Side-chain changes in a minibinder against LsrG

The target was LsrG, an autoinducer-2 (AI-2) modifying protein from Pasteurellaceae. Its sequence, possibly one domain of the protein, was: MKQIMTALALSASLSVQAAPIMNFFELGIAEGQNAVYQQVAQHNIQTSLKNEKGTLAMIALQSQDNPQIGYMLELYADETAYQAHRQTPHFQAYLKDTAAMLESKDYRTVQPLYLGNQGGVSWTAR

The site combined an exposed strand with a neighbouring helical surface. The starting binder, 90 residues long, was: MKKEEFELLLEDIKLYKEGKIKRLKTNLKEITEEQLEEIIKVLKELGFEVELFSYEFEDEKTGDIYLMHEIIAIENGKKRKLQFKPTKLN

Predicted starting complex, target first:
Amino acid sequence: MKQIMTALALSASLSVQAAPIMNFFELGIAEGQNAVYQQVAQHNIQTSLKNEKGTLAMIALQSQDNPQIGYMLELYADETAYQAHRQTPHFQAYLKDTAAMLESKDYRTVQPLYLGNQGGVSWTAR
Amino acid sequence: MKKEEFELLLEDIKLYKEGKIKRLKTNLKEITEEQLEEIIKVLKELGFEVELFSYEFEDEKTGDIYLMHEIIAIENGKKRKLQFKPTKLN
Repeated sequence: MKQIMTALALSASLSVQAAPIMNFFELGIAEGQNAVYQQVAQHNIQTSLKNEKGTLAMIALQSQDNPQIGYMLELYADETAYQAHRQTPHFQAYLKDTAAMLESKDYRTVQPLYLGNQGGVSWTAR
Repeated sequence: MKKEEFELLLEDIKLYKEGKIKRLKTNLKEITEEQLEEIIKVLKELGFEVELFSYEFEDEKTGDIYLMHEIIAIENGKKRKLQFKPTKLN
């Protein structure tokens, strides 16, 4: 990834410096922790999207077949944006607060091909 | 982490690599610096690529400072997080 993220030489107009970073997580959620995890994850997502220009999308999902399986899609403008997100106080609070709620965290970094939305789409559990 | 618990963790990592357990747990107990170094060494010996991230943060209510370690074990593009309970710094 880092070598792929190393864009062409920065002789001014070269714009291949950064590819988006997209992470696809599969999360093992501890029994009984789904509602609390959702609340903490939602807060982290809302805070991140409000305060971080380079954090472009975060989507929390839960498997309908097994509620102890969660998913998270995260899209960052580039590696710099991803590292900045990880150093924010609200992300670090998220890590601390969810440590006992998550039994496993597996993920892959994936290549986004296209992100479509209708603009302004947010889904908030009421 | 107690030595006995740490040895069980090392065994779990080996069983995971052998395919005998499906997931590595991420909500792990506090770890010493020596134990952290040993886990990283064992993971690398088993063939994982390893990344280490460490975070300092403040508890807003108490002002206490904590240190959290996170190991990422990577194999075939899949990344597994091992997070350890934060240690209070003095």

Every structure and outcome here came from prediction, and none from measurement. The target's strand, E103 to T109, made backbone hydrogen bonds with a binder loop and the binder's third strand. Its helical surface, including R86, Q92, L95 and K96, faced the binder's first two strands. Each variant was built on and compared with the reference, meaning the best design so far.

The loop changes T26Y and G77H together scored far below the starting reference. Binder T26 had rested against target L102 through K105 and bonded to the E103 backbone, while binder G77 lay at the fringe of target Y107 and R108. The variant could not be placed reliably, and neither change could be singled out.

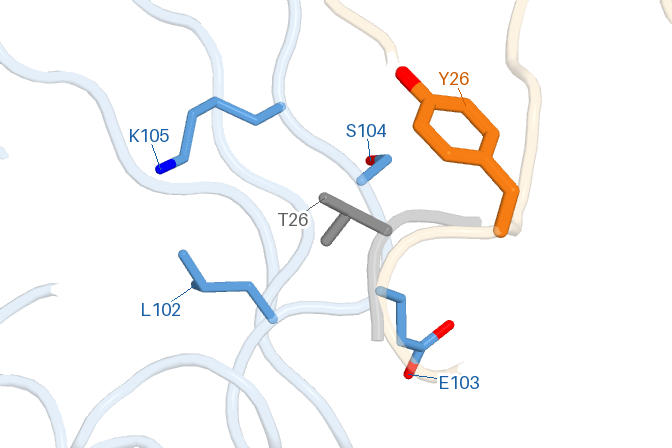
T26Y beside target L102 through K105, with the old side chain gray, the new one orange and target residues blue. Only one of the repeated predictions is pictured each time, with dashes for its possible hydrogen bonds; only those that persist from model to model count as bonds in the text.

L24K, in a binder loop, also scored far below the reference. The leucine had only grazed target E103 and S104, and the variant had no dependable pose, so contacts did not explain the loss.

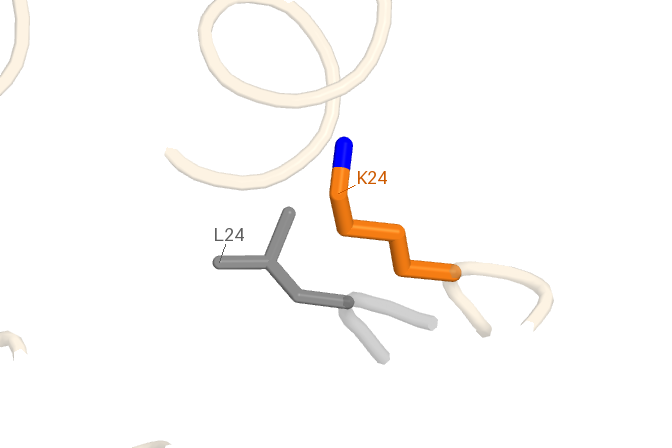
L24K, with the variant laid onto the reference pose.

G77M scored below the reference. Its placement was again uncertain. Both variants that replaced this binder glycine fared poorly, so the loop may need glycine's small size or backbone freedom.

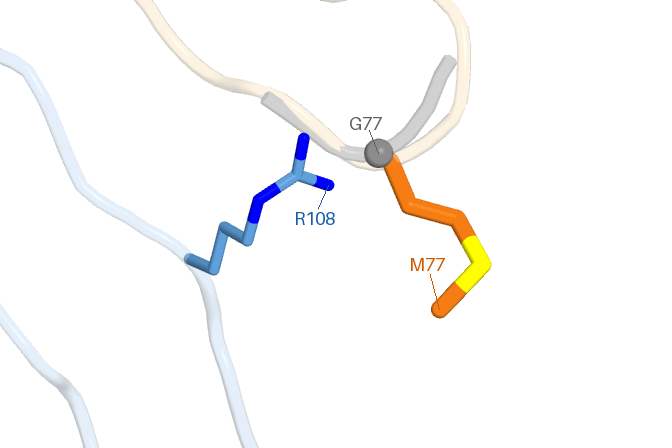
G77M near target R108, with the variant laid onto the reference pose.

Y55F, in the binder's first strand, scored above the reference and replaced it. Removing the hydroxyl ended a hydrogen bond to target R86, while the ring stayed against target Q92 and L95. This patch seemed to prefer a purely nonpolar ring, perhaps because a hydroxyl is costly to take out of water.

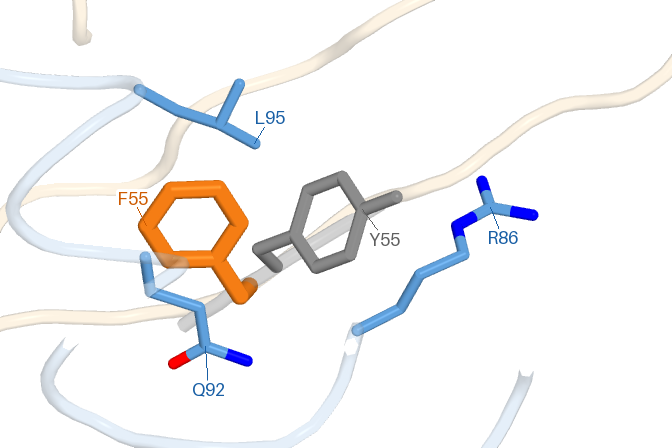
Y55F with target R86, Q92 and L95.

With K78I and K81V in the third strand, the binder scored far above the reference, and both changes were kept. Position 78 traded a salt bridge with target D106 for packing against target R108. Position 81 lost contact with target F25 but still met target K105 and Y107, with its backbone bond to K105 intact. Binder R23 also gained a salt bridge to target D106. Isoleucine and valine favor strands, and shedding two positive charges may have suited this basic stretch of the target, though neither change was tested alone.

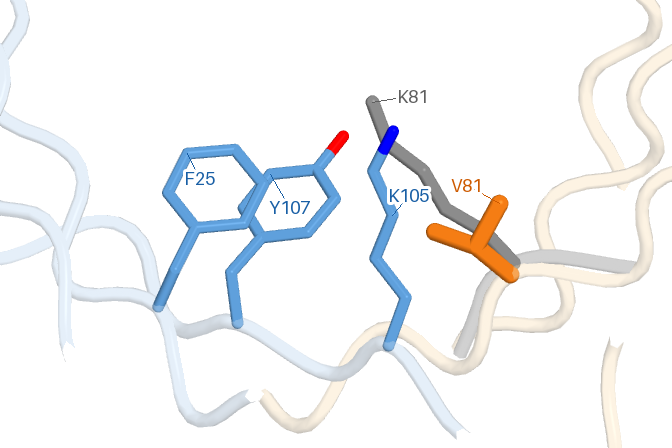
K81V with target F25, K105 and Y107.

F55R scored far below the new reference. The arginine gave up the ring's packing against target Q92 and L95, and binder F53 and F57 lost their contacts with target R86 and K96, respectively. Lost nonpolar contact and a positive charge near target R86 were both plausible causes.

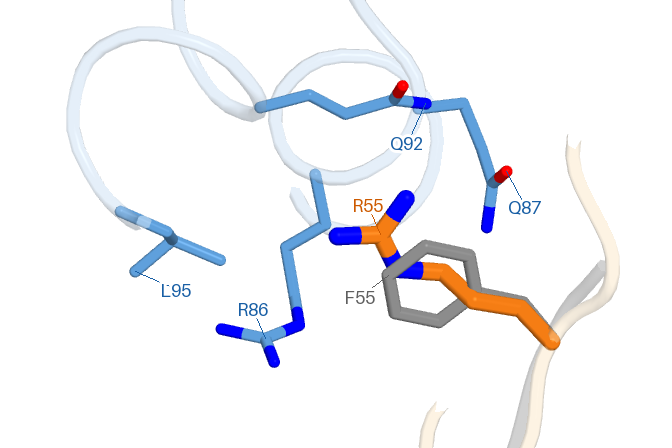
F55R with target R86, Q87, Q92 and L95, the old binder laid onto the new pose.

The first-strand change F53Y scored below the reference. Phenylalanine had touched both target R86 and L95, whereas tyrosine kept only R86. Binder Q83 gained hydrogen bonds to the target, but these apparently did not make up for the lost leucine contact.

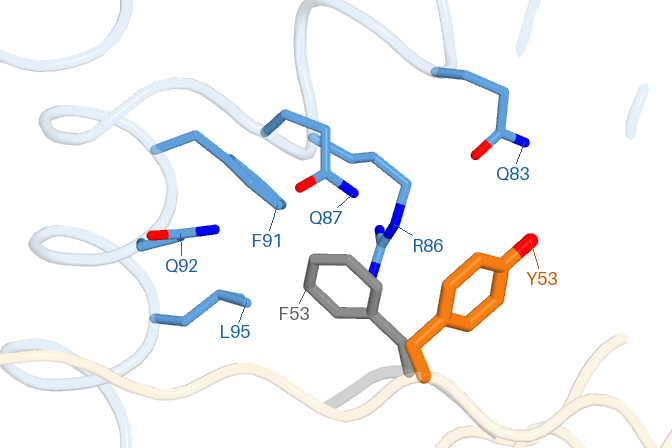
F53Y among target residues including R86, F91 and L95.

Combining F55Y with the second-strand change I72Q gave a variant that scored far below the reference. Binder Y55 bonded to target R86 again, and binder Q72 gained a hydrogen bond to target Y107, but salt bridges from binder R23 to target D106 and binder E70 to target K105 disappeared. Tyrosine had already been the poorer choice at 55, and a polar residue at 72 may have added to the cost.

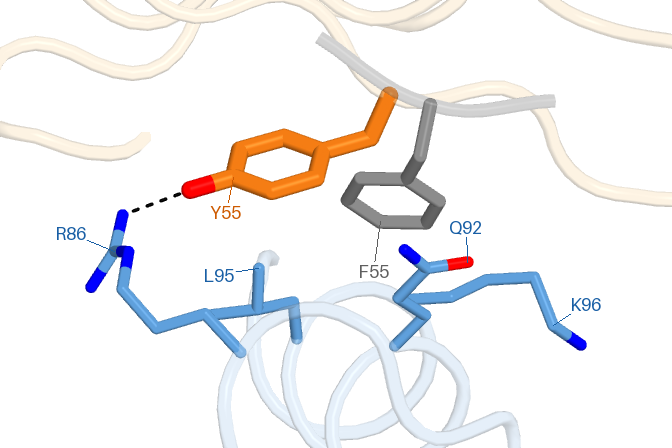
F55Y with target R86, Q92, L95 and K96.

F53L with I78Y likewise scored far below the reference. The smaller leucine scarcely reached target R86 and L95. Binder Y78 lay against target D106 as well as R108, while binder R80 lost its salt bridge to that aspartate. Either change could have been responsible.

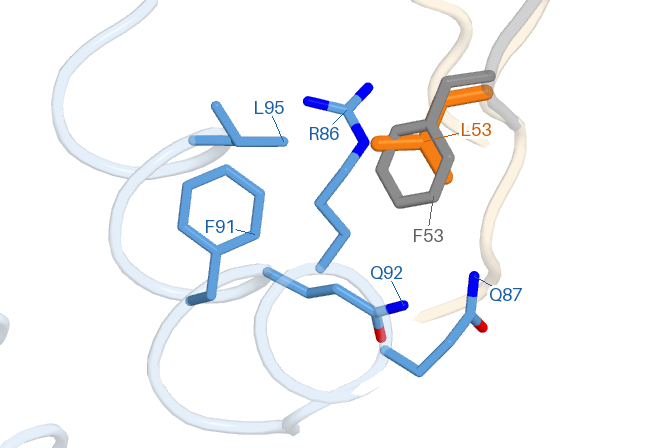
F53L with target R86, Q87, F91, Q92 and L95.

N76T scored about level with the reference and was not kept. Both residues at this binder loop position only brushed target R108, consistent with a minor role.

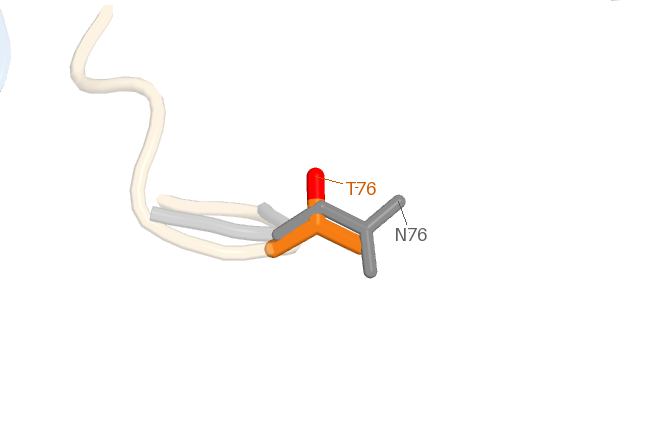
N76T in the binder.

The pair M68F and Q83H scored above the reference and was carried forward. On the second strand, phenylalanine covered target L95 and K96, as methionine had. On the third, histidine replaced a loosely engaged glutamine, settling against target A99 and hydrogen bonding to its backbone. This comparison could not divide the credit.

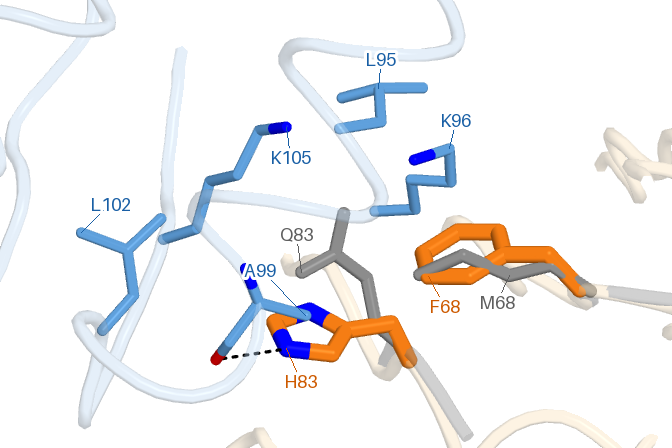
M68F and Q83H with target L95, K96, A99, L102 and K105.

A variant carrying T26Y and R80K scored below the reference. Lysine preserved the third strand's salt bridge to target D106, and tyrosine kept the backbone bond to target E103 while reaching target A99 and K105. However, binder N27 lost its contact with target A99, and binder H83 lost its hydrogen bond there. The larger ring may have crowded its neighbours, although its effect was not isolated.

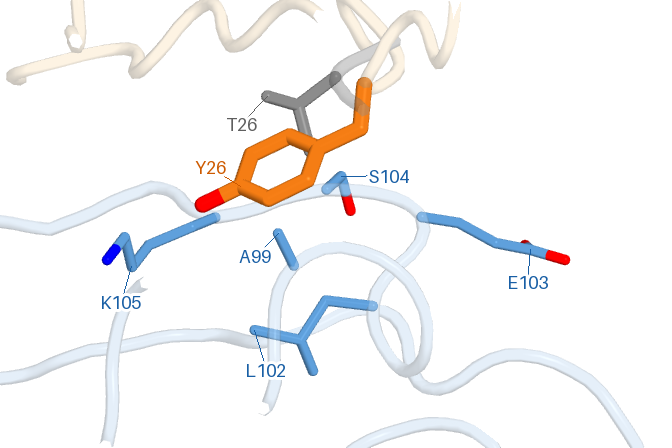
T26Y with target A99 and L102 through K105.

R23N and E70A together scored far below the reference. Binder R23, in a loop, had formed salt bridges with target E26 and D106, and binder E70, in the second strand, had paired with target K105. With both charges removed, no reliable pose emerged to show which mattered more.

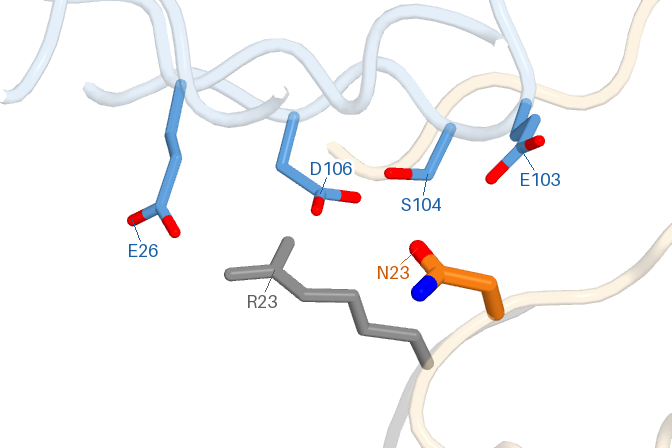
R23N with target E26, E103, S104 and D106, the variant laid onto the reference pose.

On its own, the reversion F68M scored below the reference. Both side chains met target L95 and K96, so the contacts did not distinguish them. The result did show that phenylalanine contributed in its own right, perhaps through its broader, more rigid surface.

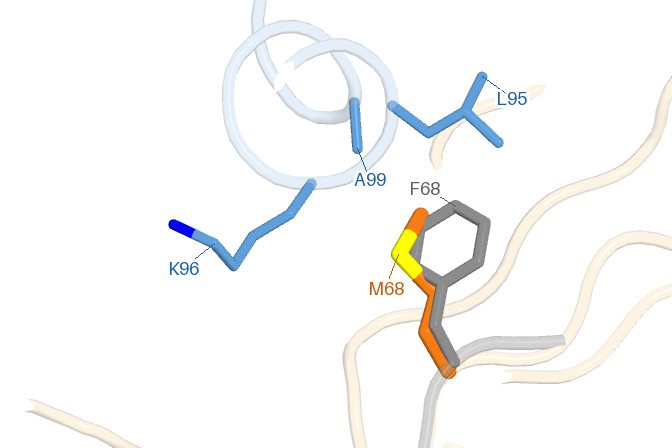
F68M with target L95, K96 and A99.

R23A scored about the same as the reference, which stayed in place. Alanine gave up the salt bridges to target E26 and D106, binder H83 lost its bond to target A99, and binder E70 switched from target K105 to R86. The arginine therefore looked dispensable. That pointed toward E70A in the earlier pair, though asparagine at 23 could have carried its own penalty.

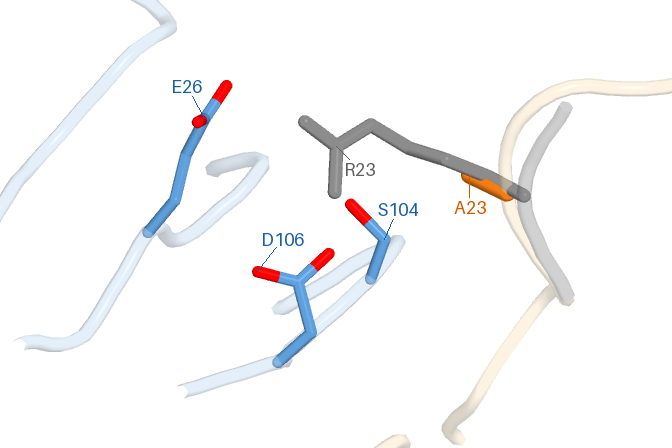
R23A with target E26, S104 and D106.

With T26N and K79E, the binder scored far below the reference. Both positions retained their backbone bonds, but asparagine lost threonine's packing against target L102, E103 and S104. On the third strand, glutamate exchanged lysine's hydrogen bond to target T109 for one to target Y107. Backbone pairing alone seemed insufficient, whichever change did more harm.

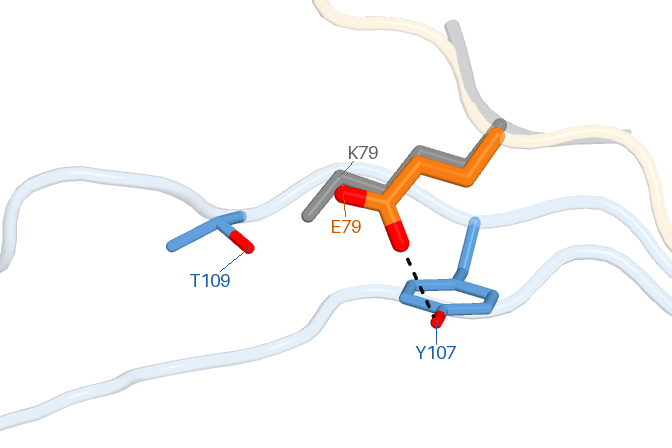
K79E with target Y107 and T109.

R23S combined with F55N scored far below the reference. Serine lost the arginine's salt bridges, and asparagine left target Q92 and L95 for a hydrogen bond to target Q87. Binder F53 and F68 also lost contact with target L95 and K96, respectively. Since alanine had been tolerated at 23, losing the ring at 55 was the likelier cause.

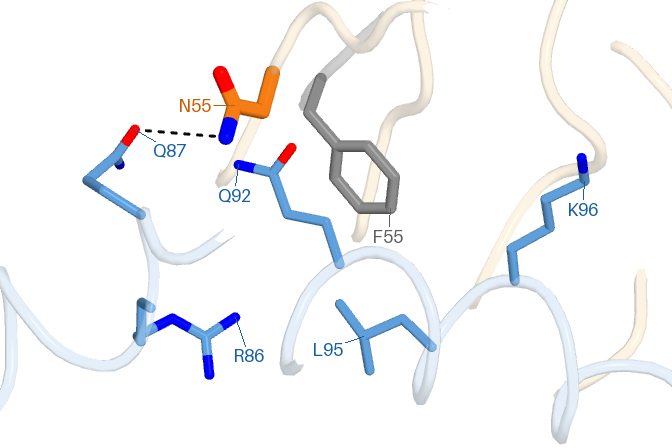
F55N with target R86, Q87, Q92, L95 and K96.

The best design carried Y55F, M68F, K78I, K81V and Q83H, and it scored far above the start with a confidently predicted interface. Its sequence was: MKKEEFELLLEDIKLYKEGKIKRLKTNLKEITEEQLEEIIKVLKELGFEVELFSFEFEDEKTGDIYLFHEIIAIENGIKRVLHFKPTKLN

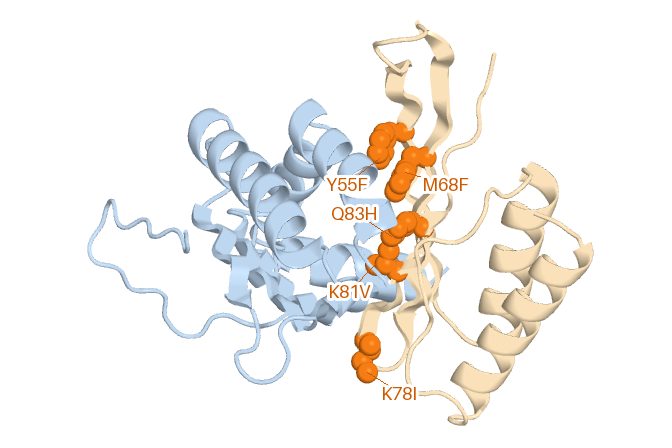
The final complex, with the target pale blue, the binder pale orange and side chains that differ from the start as orange spheres.

The predictions favored phenylalanines at binder positions 53, 55 and 68, gathered around target L95. Along the target's strand, they favored backbone pairing through binder T26, K79 and V81, with branched nonpolar residues at 78 and 81, which were supported only as a pair. Binder E70 and R80 supplied charges opposite target K105 and D106, and binder H83 met target A99, though their separate contributions remained unresolved. Binder positions 23 and 76 tolerated alanine and threonine, respectively.

The predictions argued against polar or charged replacements at binder positions 53 and 55, even those that added a hydrogen bond, and against lysine at 24 or a bulky residue at 77. Replacing binder T26, E70, I72 or K79 also looked risky, on the weaker evidence of paired changes.